Antibody substitutions against Treponema parvum single-stranded DNA-binding protein

The target is single-stranded DNA-binding protein from Treponema parvum, whose residues appear without a prefix: MNKLNSTILEGNAVKKPELKLSPKGTSICVLPLAVDRYYKNASGGYDTEVSYFDVESYGKLAEFCAGAAEKGRGVRVVGRLKQNRWKTPEGENRSKIIVIAEHIEMKPLKKTDEISKNTENNSEVKEANEADSEIMQLKEAGEVTQPVF

The starting antibody Fv has heavy (H:) and light (L:) chains, each numbered sequentially: VH: EVQLQESGPSLVKPSQTLSLTCSVTGDSITSDSWSWIRKFPGNKLEYMGYIFKSGITFYHPSLKSRISITRDTSKNQHYLQLSSVTTEDTATYYCANLKGEYWGEGTLVTVSA VL: DIVLTQSPATLSVTPGDSVSLSCRASQSVKNQLHWYQQKSHESPRLLIKYANKLESGIPSRFSGSGSGTDFTLSINSVETEDFGMYFCQQVLYVPLTFGGGTKLEIK

Folding the sequences together gives this model.
């Protein structure tokens, strides 16, 4: 009997999602998603925290996602969390939490809204992404990024 | 057995739209995903794009502004349109299923004034 | 895009020789690499799927090996019908890509 595992995220695509094909011909889309959180800081002003999640989808949903999403696209995802675990060639244990998408909605495109959102998010996301990109960019860890399915 | 046949003009003028048809027999086009591939003079093969069973399309980024792949399930055909052609689009054009098991015979399209 | 580099560009051999054709990928494609043969005025013909699976109807003198970035197509005792072009194709990342080809010709 499955335990409850459900998550809902809304954010912006970090880049155009990657589309892959499994050996059985199943489409797999990997969508890196940036999720902003605004909060009041100790000085009474507001700050932004950005979290990055890899959203994986399969089959027709993957094909839809790969075709519809672009860098900066607003996206809502309903899915479940999955922990991938692996060992590096050096024997180190690694793990990563991903979102397995069950439903993906693409937010409407607005030229002005998308430009403003990209500029705003790009300022904070790029600063965080530049620091995180050198260390933890939402890139696959090569041949060992996926547990065996 | 599945068979594919390309059809369309063999000569197209620069700036026009190249339109090709792939006719499929022996299976329904909704039971597979289908692709367009071209071979340039000099034997370079280029994957242009494809249409999934679902009808969703995927295009090579270098062609995205000029390419359209569509289908008509009642005629069991799928189509390639490539707009604003130049002499660099001169090639033999093939349709194939995505897995590469079935290929059409190919049709040479020359883009020339 | 994944770049596939095939070598040599041309291979001249006498019927009966055994040969190996190389395909190197710019990044790992795991085992998701296919091999095609194309003779003059013909469409490509699928020979090998997923690095090492011989397609139905293809002679057993053809075999494939490799994984990751380095792949080899081997032809044991080349026959006169084998002369033509050989292409590798990666099928993991979209857009799918082909190698530049190796021409197998009679010495």
């Amino acid at each position: 009997m499955n335990k409850l595992n459900s998550t809902i995220l809304e954010g912006n695509a970090v880049k155009k999602p990657e589309l892959k094909l499994s050996p059985k011909g199943t489409s797999i889309c990997v969508l890196p998603l940036a999720v902003d959180r605004y909060y009041k800081n100790a000085s009474g002003g507001y700050d932004t925290e950005v979290s990055y999640f890899d959203v994986e989808s399969y089959g027709k949903l993957a094909e839809f996602c790969a075709g519809a999403a672009e860098k900066g696209r607003g996206v809502r995802v309903v899915g479940r969390l999955k922990q991938n675990r692996w060992k590096t060639p050096e024997g180190e244990n690694r793990s990563k939490i991903i979102v397995i998408a069950e439903h993906i909605e693409m937010k409407p495109l607005k030229k002005t809204d998308e430009i403003s959102k990209n500029t705003e998010n790009n300022s904070e996301v790029k600063e965080a992404n530049e620091a995180d990109s050198e260390i933890m960019q939402l890139k696959e860890a090569g041949e060992v990024t996926q547990p065996v399915f | 057995e599945v068979q594919l046949q390309e059809s369309g003009p063999s000569l197209v003028k620069p700036s026009q739209t190249l339109s090709l048809t792939c006719s499929v027999t022996g299976d329904s086009i909704t039971s597979d995903s289908w692709s367009w591939i071209r071979k340039f003079p000099g034997n370079k093969l280029e994957y242009m794009g494809y249409i999934f069973k679902s009808g969703i399309t995927f295009y090579h980024p270098s062609l995205k502004s000029r390419i359209s792949i569509t289908r008509d399930t009642s005629k069991n055909q799928h189509y390639l349109q490539l707009s604003s052609v130049t002499t660099e689009d001169t090639a033999t054009y093939y349709c194939a299923n995505l897995k590469g098991e079935y290929w059409g015979e190919g049709t040479l399209v020359t883009v020339s004034a | 895009d994944i770049v596939l580099t095939q070598s040599p560009a041309t291979l001249s051999v006498t019927p009966g020789d055994s040969v190996s054709l190389s395909c190197r990928a710019s990044q790992s494609v795991k085992n998701q690499l296919h091999w095609y043969q194309q003779k003059s005025h013909e469409s490509p013909r699928l020979l090998i799927k997923y690095a090492n699976k011989l397609e139905s109807g293809i002679p057993s003198r053809f075999s494939g090996s490799g994984s990751g970035t380095d792949f080899t197509l081997s032809i044991n005792s080349v026959e006169t019908e084998d002369f033509g072009m050989y292409f590798c194709q990666q099928v993991l990342y979209v857009p799918l890509t082909f190698g530049g080809g190796t021409k197998l010709e009679i010495k």

All structures and binding effects described here are computed, not measured.

Trial 1 pairs H:I56K with L:V91L, and predicted affinity falls sharply. The model cannot place this variant reliably. In the starting design, H:Ile56 in CDR-H2 rests against Glu63 and Phe64 on a target helix, while L:Val91 in CDR-L3 only grazes Leu21. Lysine may suit that partly hydrophobic patch poorly, but either substitution could be responsible.

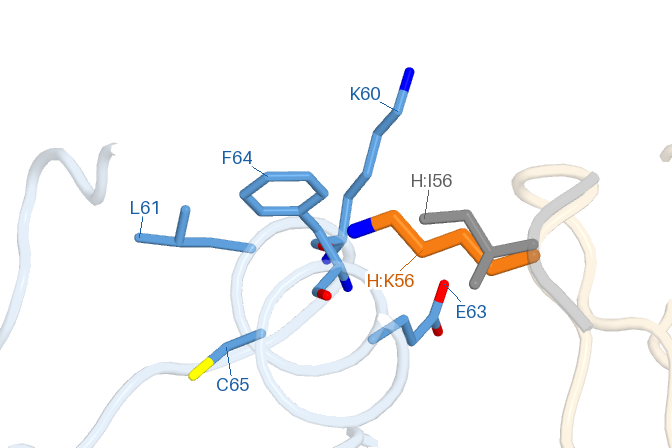
H:I56K overlaid on the earlier pose near Lys60, Glu63 and Phe64, with the old side chain gray, the new one orange and target residues blue. These views use one predicted model apiece and draw its polar contacts as dashes; only those that persist from model to model count as bonds in the text.

Trial 2 tries L:Q32F and L:V94W. Predicted affinity falls a long way, again without a dependable binding mode. L:Gln32 in CDR-L1 normally hydrogen-bonds to the Leu21 backbone and touches Pro23; phenylalanine cannot make that bond. L:Val94 pairs backbones with Leu19 and packs against Leu19 and Leu21, where tryptophan may be too bulky.

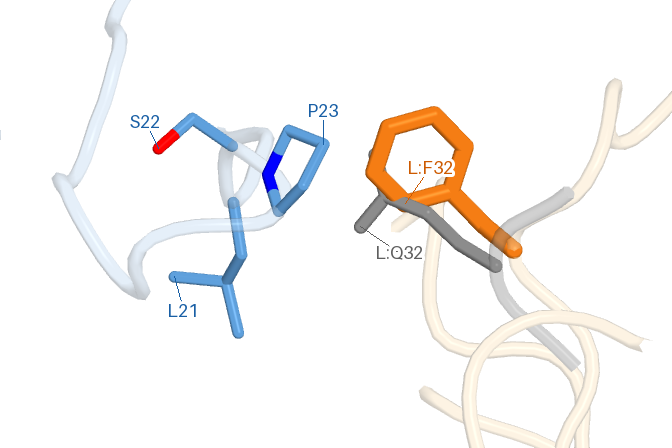
L:Q32F overlaid on the earlier pose, beside Leu21, Ser22 and Pro23.

With H:I56V and L:Q32Y in trial 3, predicted affinity falls steeply. The shorter H:Val56 keeps Glu63 but loses Phe64. L:Tyr32 retains Pro23 and gains packing and a hydrogen bond with Glu143, but gives up the bond to Leu21, and the antibody shifts. The new contacts apparently do not make up for the old.

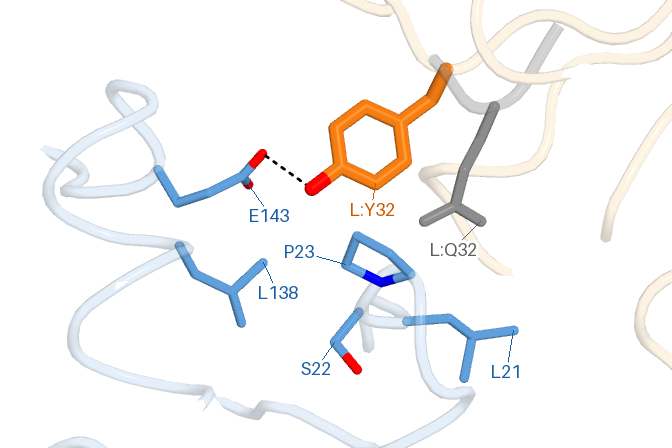
L:Q32Y with Leu21, Pro23 and Glu143.

Trial 4 makes L:L96F alone, and predicted affinity falls. This CDR-L3 position goes from brushing Leu21 to packing against it, but the pose moves. L:Gln32 loses both Leu21 and Pro23, and L:Val94 loses Leu21. The larger ring seems to win its contact by displacing its neighbors.

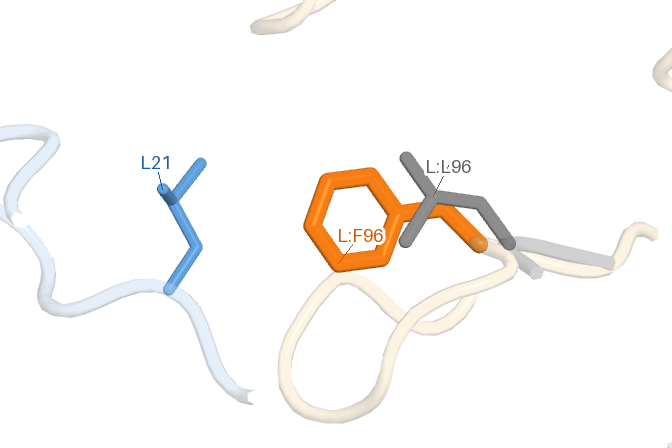
L:L96F beside Leu21, with the old binder overlaid on the new pose.

Trial 5 combines H:F58G and L:L92D, for a large fall in predicted affinity. No trustworthy complex emerges. Glycine removes the CDR-H2 ring that lay against Leu19. L:Leu92 had packed on Lys20 and paired backbones with Leu21; aspartate could complement the lysine's charge, but offers little surface for its aliphatic stem. The two effects cannot be separated.

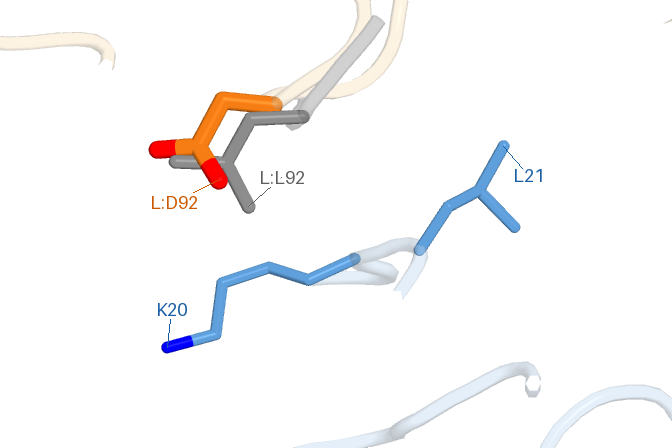
L:L92D overlaid on the earlier pose, next to Lys20 and Leu21.

In trial 6, L:V91S and L:L92F go in together and predicted affinity rises. L:Ser91 remains at the fringe of Leu21, and L:Phe92 keeps both the Lys20 packing and the backbone bond, while L:Tyr93 loses Glu18. An aromatic face may cover the lysine stem better, though the contacts show no clear gain and neither substitution is isolated. This pair becomes the incumbent, the design on which further trials build.

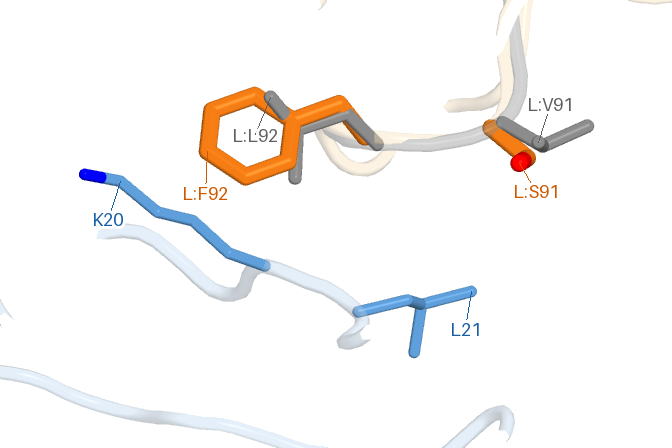
L:L92F and L:V91S near Lys20 and Leu21, with the old binder overlaid on the new pose.

Trial 7 adds H:F58L, and predicted affinity rises again. In the incumbent, H:Phe58 no longer touches the target consistently, whereas leucine reaches both Leu19 on the strand and Ala66 on the helix. A smaller, branched hydrophobic side chain probably fits between them more easily. The substitution is kept.

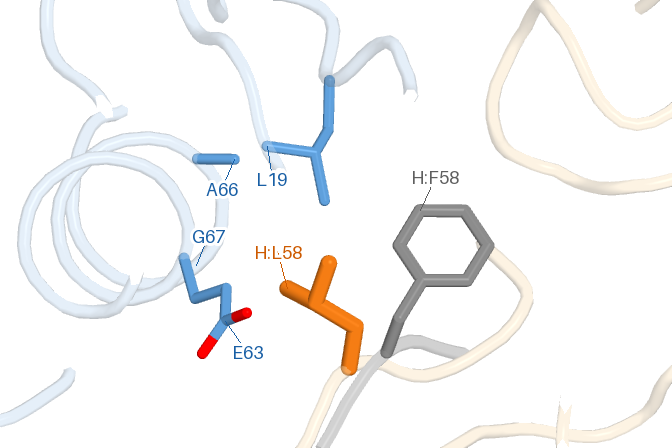
H:F58L among Leu19, Glu63, Ala66 and Gly67.

Trial 8 brings H:L98F and L:F92Y, and predicted affinity falls. In CDR-H3, H:Phe98 packs on Leu21, which the leucine only skimmed. L:Tyr92 preserves the phenylalanine's contacts, but H:Leu58 loses Leu19. Extra bulk at Leu21 may again be unwelcome, although this pair alone cannot show it.

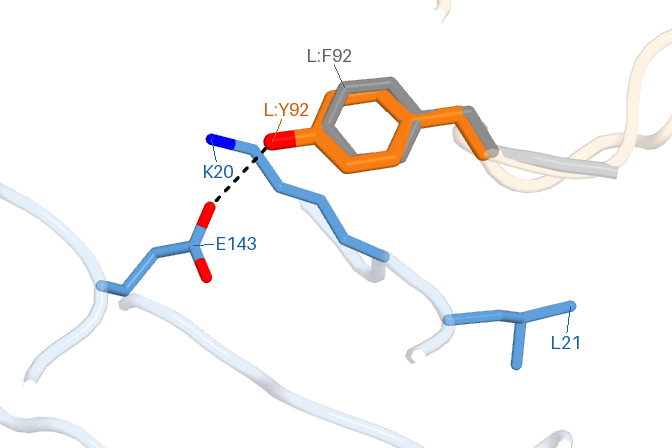
L:F92Y with Lys20, Leu21 and Glu143.

H:F52L and H:L98I make up trial 9, where predicted affinity falls heavily. The variant has no convincing docked position. H:Phe52 in CDR-H2 had packed against Glu63, while H:Leu98 was marginal at Leu21. Losing the ring is a plausible cause, but the branching of isoleucine could also disturb CDR-H3.

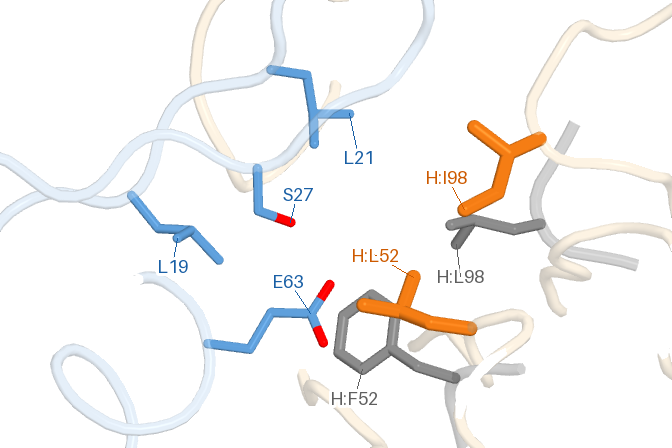
H:F52L and H:L98I with Leu19, Leu21, Ser27 and Glu63.

Trial 10 tests H:S54A by itself. Predicted affinity falls. Alanine still contacts Lys60, but lacks the hydroxyl with which this CDR-H2 serine bonds to Glu63. Since little else changes, that hydrogen bond appears to be worth having.

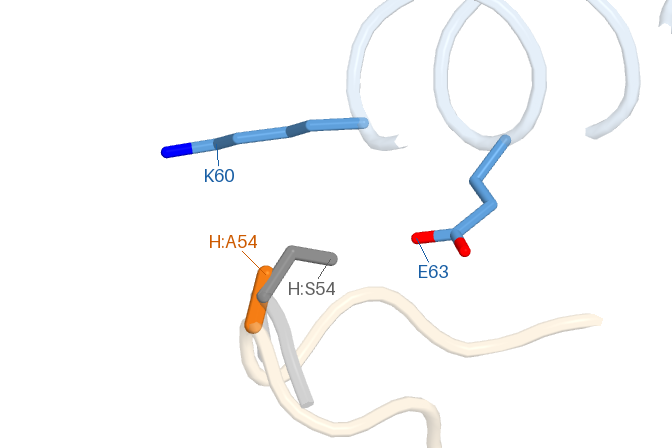
H:S54A beside Lys60 and Glu63.

For trial 11, the substitutions are L:S91T and L:F92S, and predicted affinity falls substantially. L:Thr91 is still peripheral to Leu21. L:Ser92 holds the backbone bond but no longer covers Lys20; the pose shifts and L:Val94 comes off Leu21. This suggests that L:92 needs a sizable side chain as well as its backbone, though the threonine may contribute.

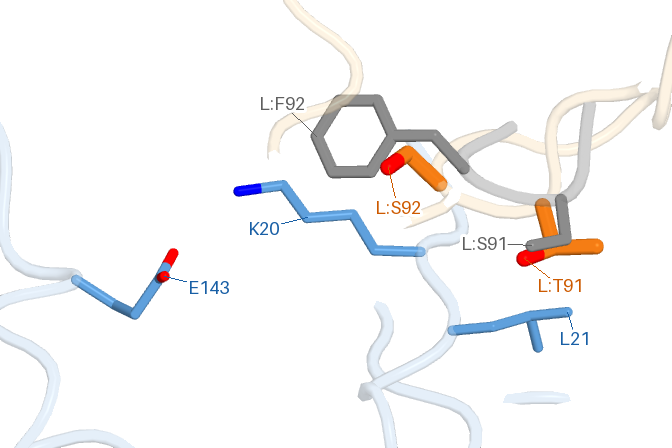
L:F92S and L:S91T with Lys20, Leu21 and Glu143.

Trial 12 revisits L:Q32F, now with L:V94A. The fall in predicted affinity is large, and the binding mode is unresolved. Phenylalanine again cannot bond to the Leu21 backbone, while alanine offers less to Leu19 and Leu21. Because both L:94 variants come with L:Q32F, neither establishes what L:94 tolerates on its own.

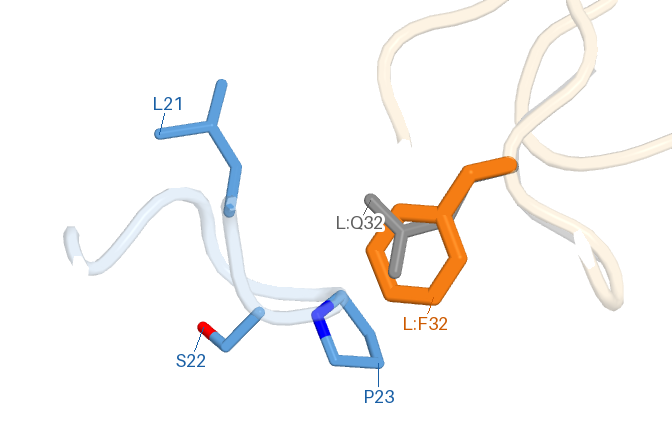
L:Q32F overlaid on the earlier pose, near Leu21, Ser22 and Pro23.

In trial 13, H:S54G accompanies L:K30S, and predicted affinity falls markedly. H:Gly54 loses the Glu63 bond and hardly reaches Lys60, and nearby H:Ile56 loses Lys60 and Phe64. In CDR-L1, L:Ser30 gives up only a faint contact with Gln146. A loosened CDR-H2 is the likelier explanation, consistent with the alanine result.

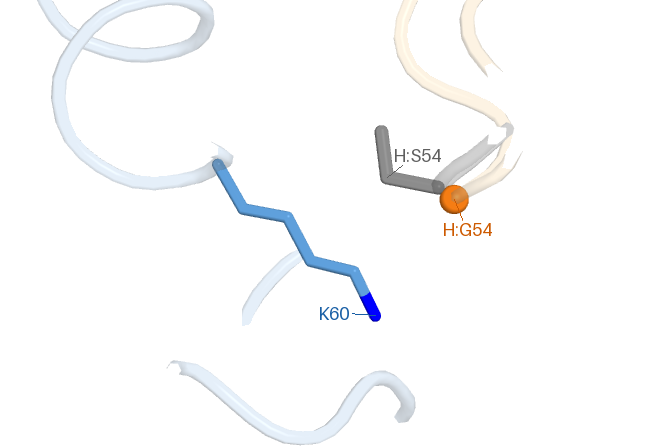
H:S54G near Lys60, with the old binder overlaid on the new pose.

Trial 14 changes only L:Q32E, and predicted affinity falls sharply. The model finds no reliable placement. Glutamate has nearly the shape of glutamine, but is charged and lacks the amide hydrogen-bond donor. Together with the phenylalanine and tyrosine variants, this suggests that the amide's bond to the Leu21 backbone matters.

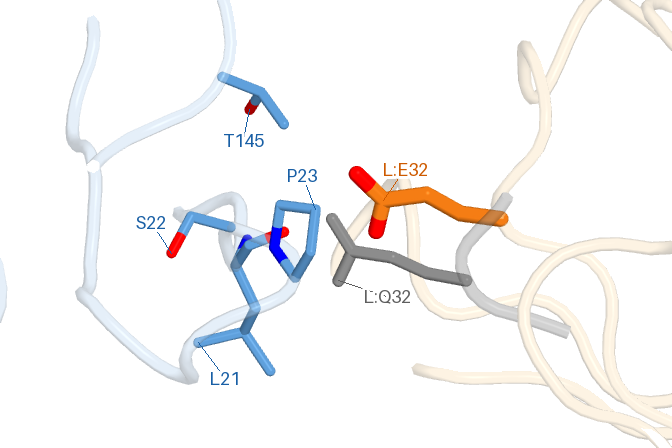
L:Q32E with Leu21, Ser22, Pro23 and Thr145.

Trial 15 couples H:T57A with L:F92Y, and predicted affinity rises. Neither threonine nor alanine at H:57 in CDR-H2 makes a lasting target contact. L:Tyr92 keeps the Lys20 packing and Leu21 backbone bond, while H:Leu58 loses Leu19, so the contacts do not explain the gain. Trial 8 shares both the tyrosine and that lost contact, which points to H:L98F as the liability there, or H:T57A as a help here, or both. Both substitutions are kept.

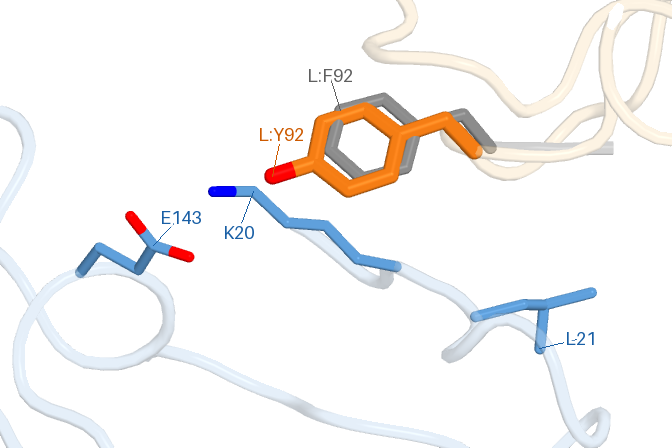
L:F92Y beside Lys20, Leu21 and Glu143.

That incumbent is the best design overall. It carries H:T57A, H:F58L, L:V91S and L:L92Y relative to the start, with much higher predicted affinity and a confidently modelled interface: VH: EVQLQESGPSLVKPSQTLSLTCSVTGDSITSDSWSWIRKFPGNKLEYMGYIFKSGIALYHPSLKSRISITRDTSKNQHYLQLSSVTTEDTATYYCANLKGEYWGEGTLVTVSA VL: DIVLTQSPATLSVTPGDSVSLSCRASQSVKNQLHWYQQKSHESPRLLIKYANKLESGIPSRFSGSGSGTDFTLSINSVETEDFGMYFCQQSYYVPLTFGGGTKLEIK

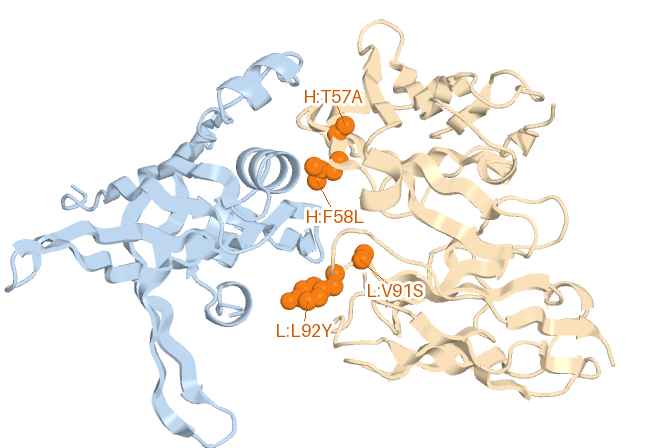
The final complex, with the target pale blue, the binder pale orange and side chains that differ from the start as orange spheres.

The predictions favor a binder that holds two target surfaces at once. Along the stretch from Glu18 to Pro23, L:92 and L:94 pair backbones with Leu21 and Leu19. The favored side chains are an aromatic at L:92 over Lys20, valine at L:94 against the two leucines, and the neutral amide of L:Gln32 at the Leu21 backbone. L:Tyr93, which covers Glu18 and Lys20, and L:Tyr50, which packs on Pro23 and bonds to its backbone, also contribute contacts but are never varied.

On the helix, the predictions favor a hydroxyl at H:54 for Glu63 and leucine at H:58 against Ala66. They also support keeping H:Phe52 against Glu63 and H:Ile56 across Lys60, Glu63 and Phe64, although those two are changed only in pairs. The untested framework residue H:Lys64 ends up with a salt bridge to Glu70 and a bond to the Gly67 backbone, despite the nearby like charge of Lys16.

The computed outcomes argue against replacing L:Gln32 or H:Ser54 and against crowding Leu21 with a ring at L:96. Less certainly, they disfavor a ring at H:98, a small polar residue at L:92 and a charge at H:56. An added contact is a poor trade when it costs the bonds to the target's backbone.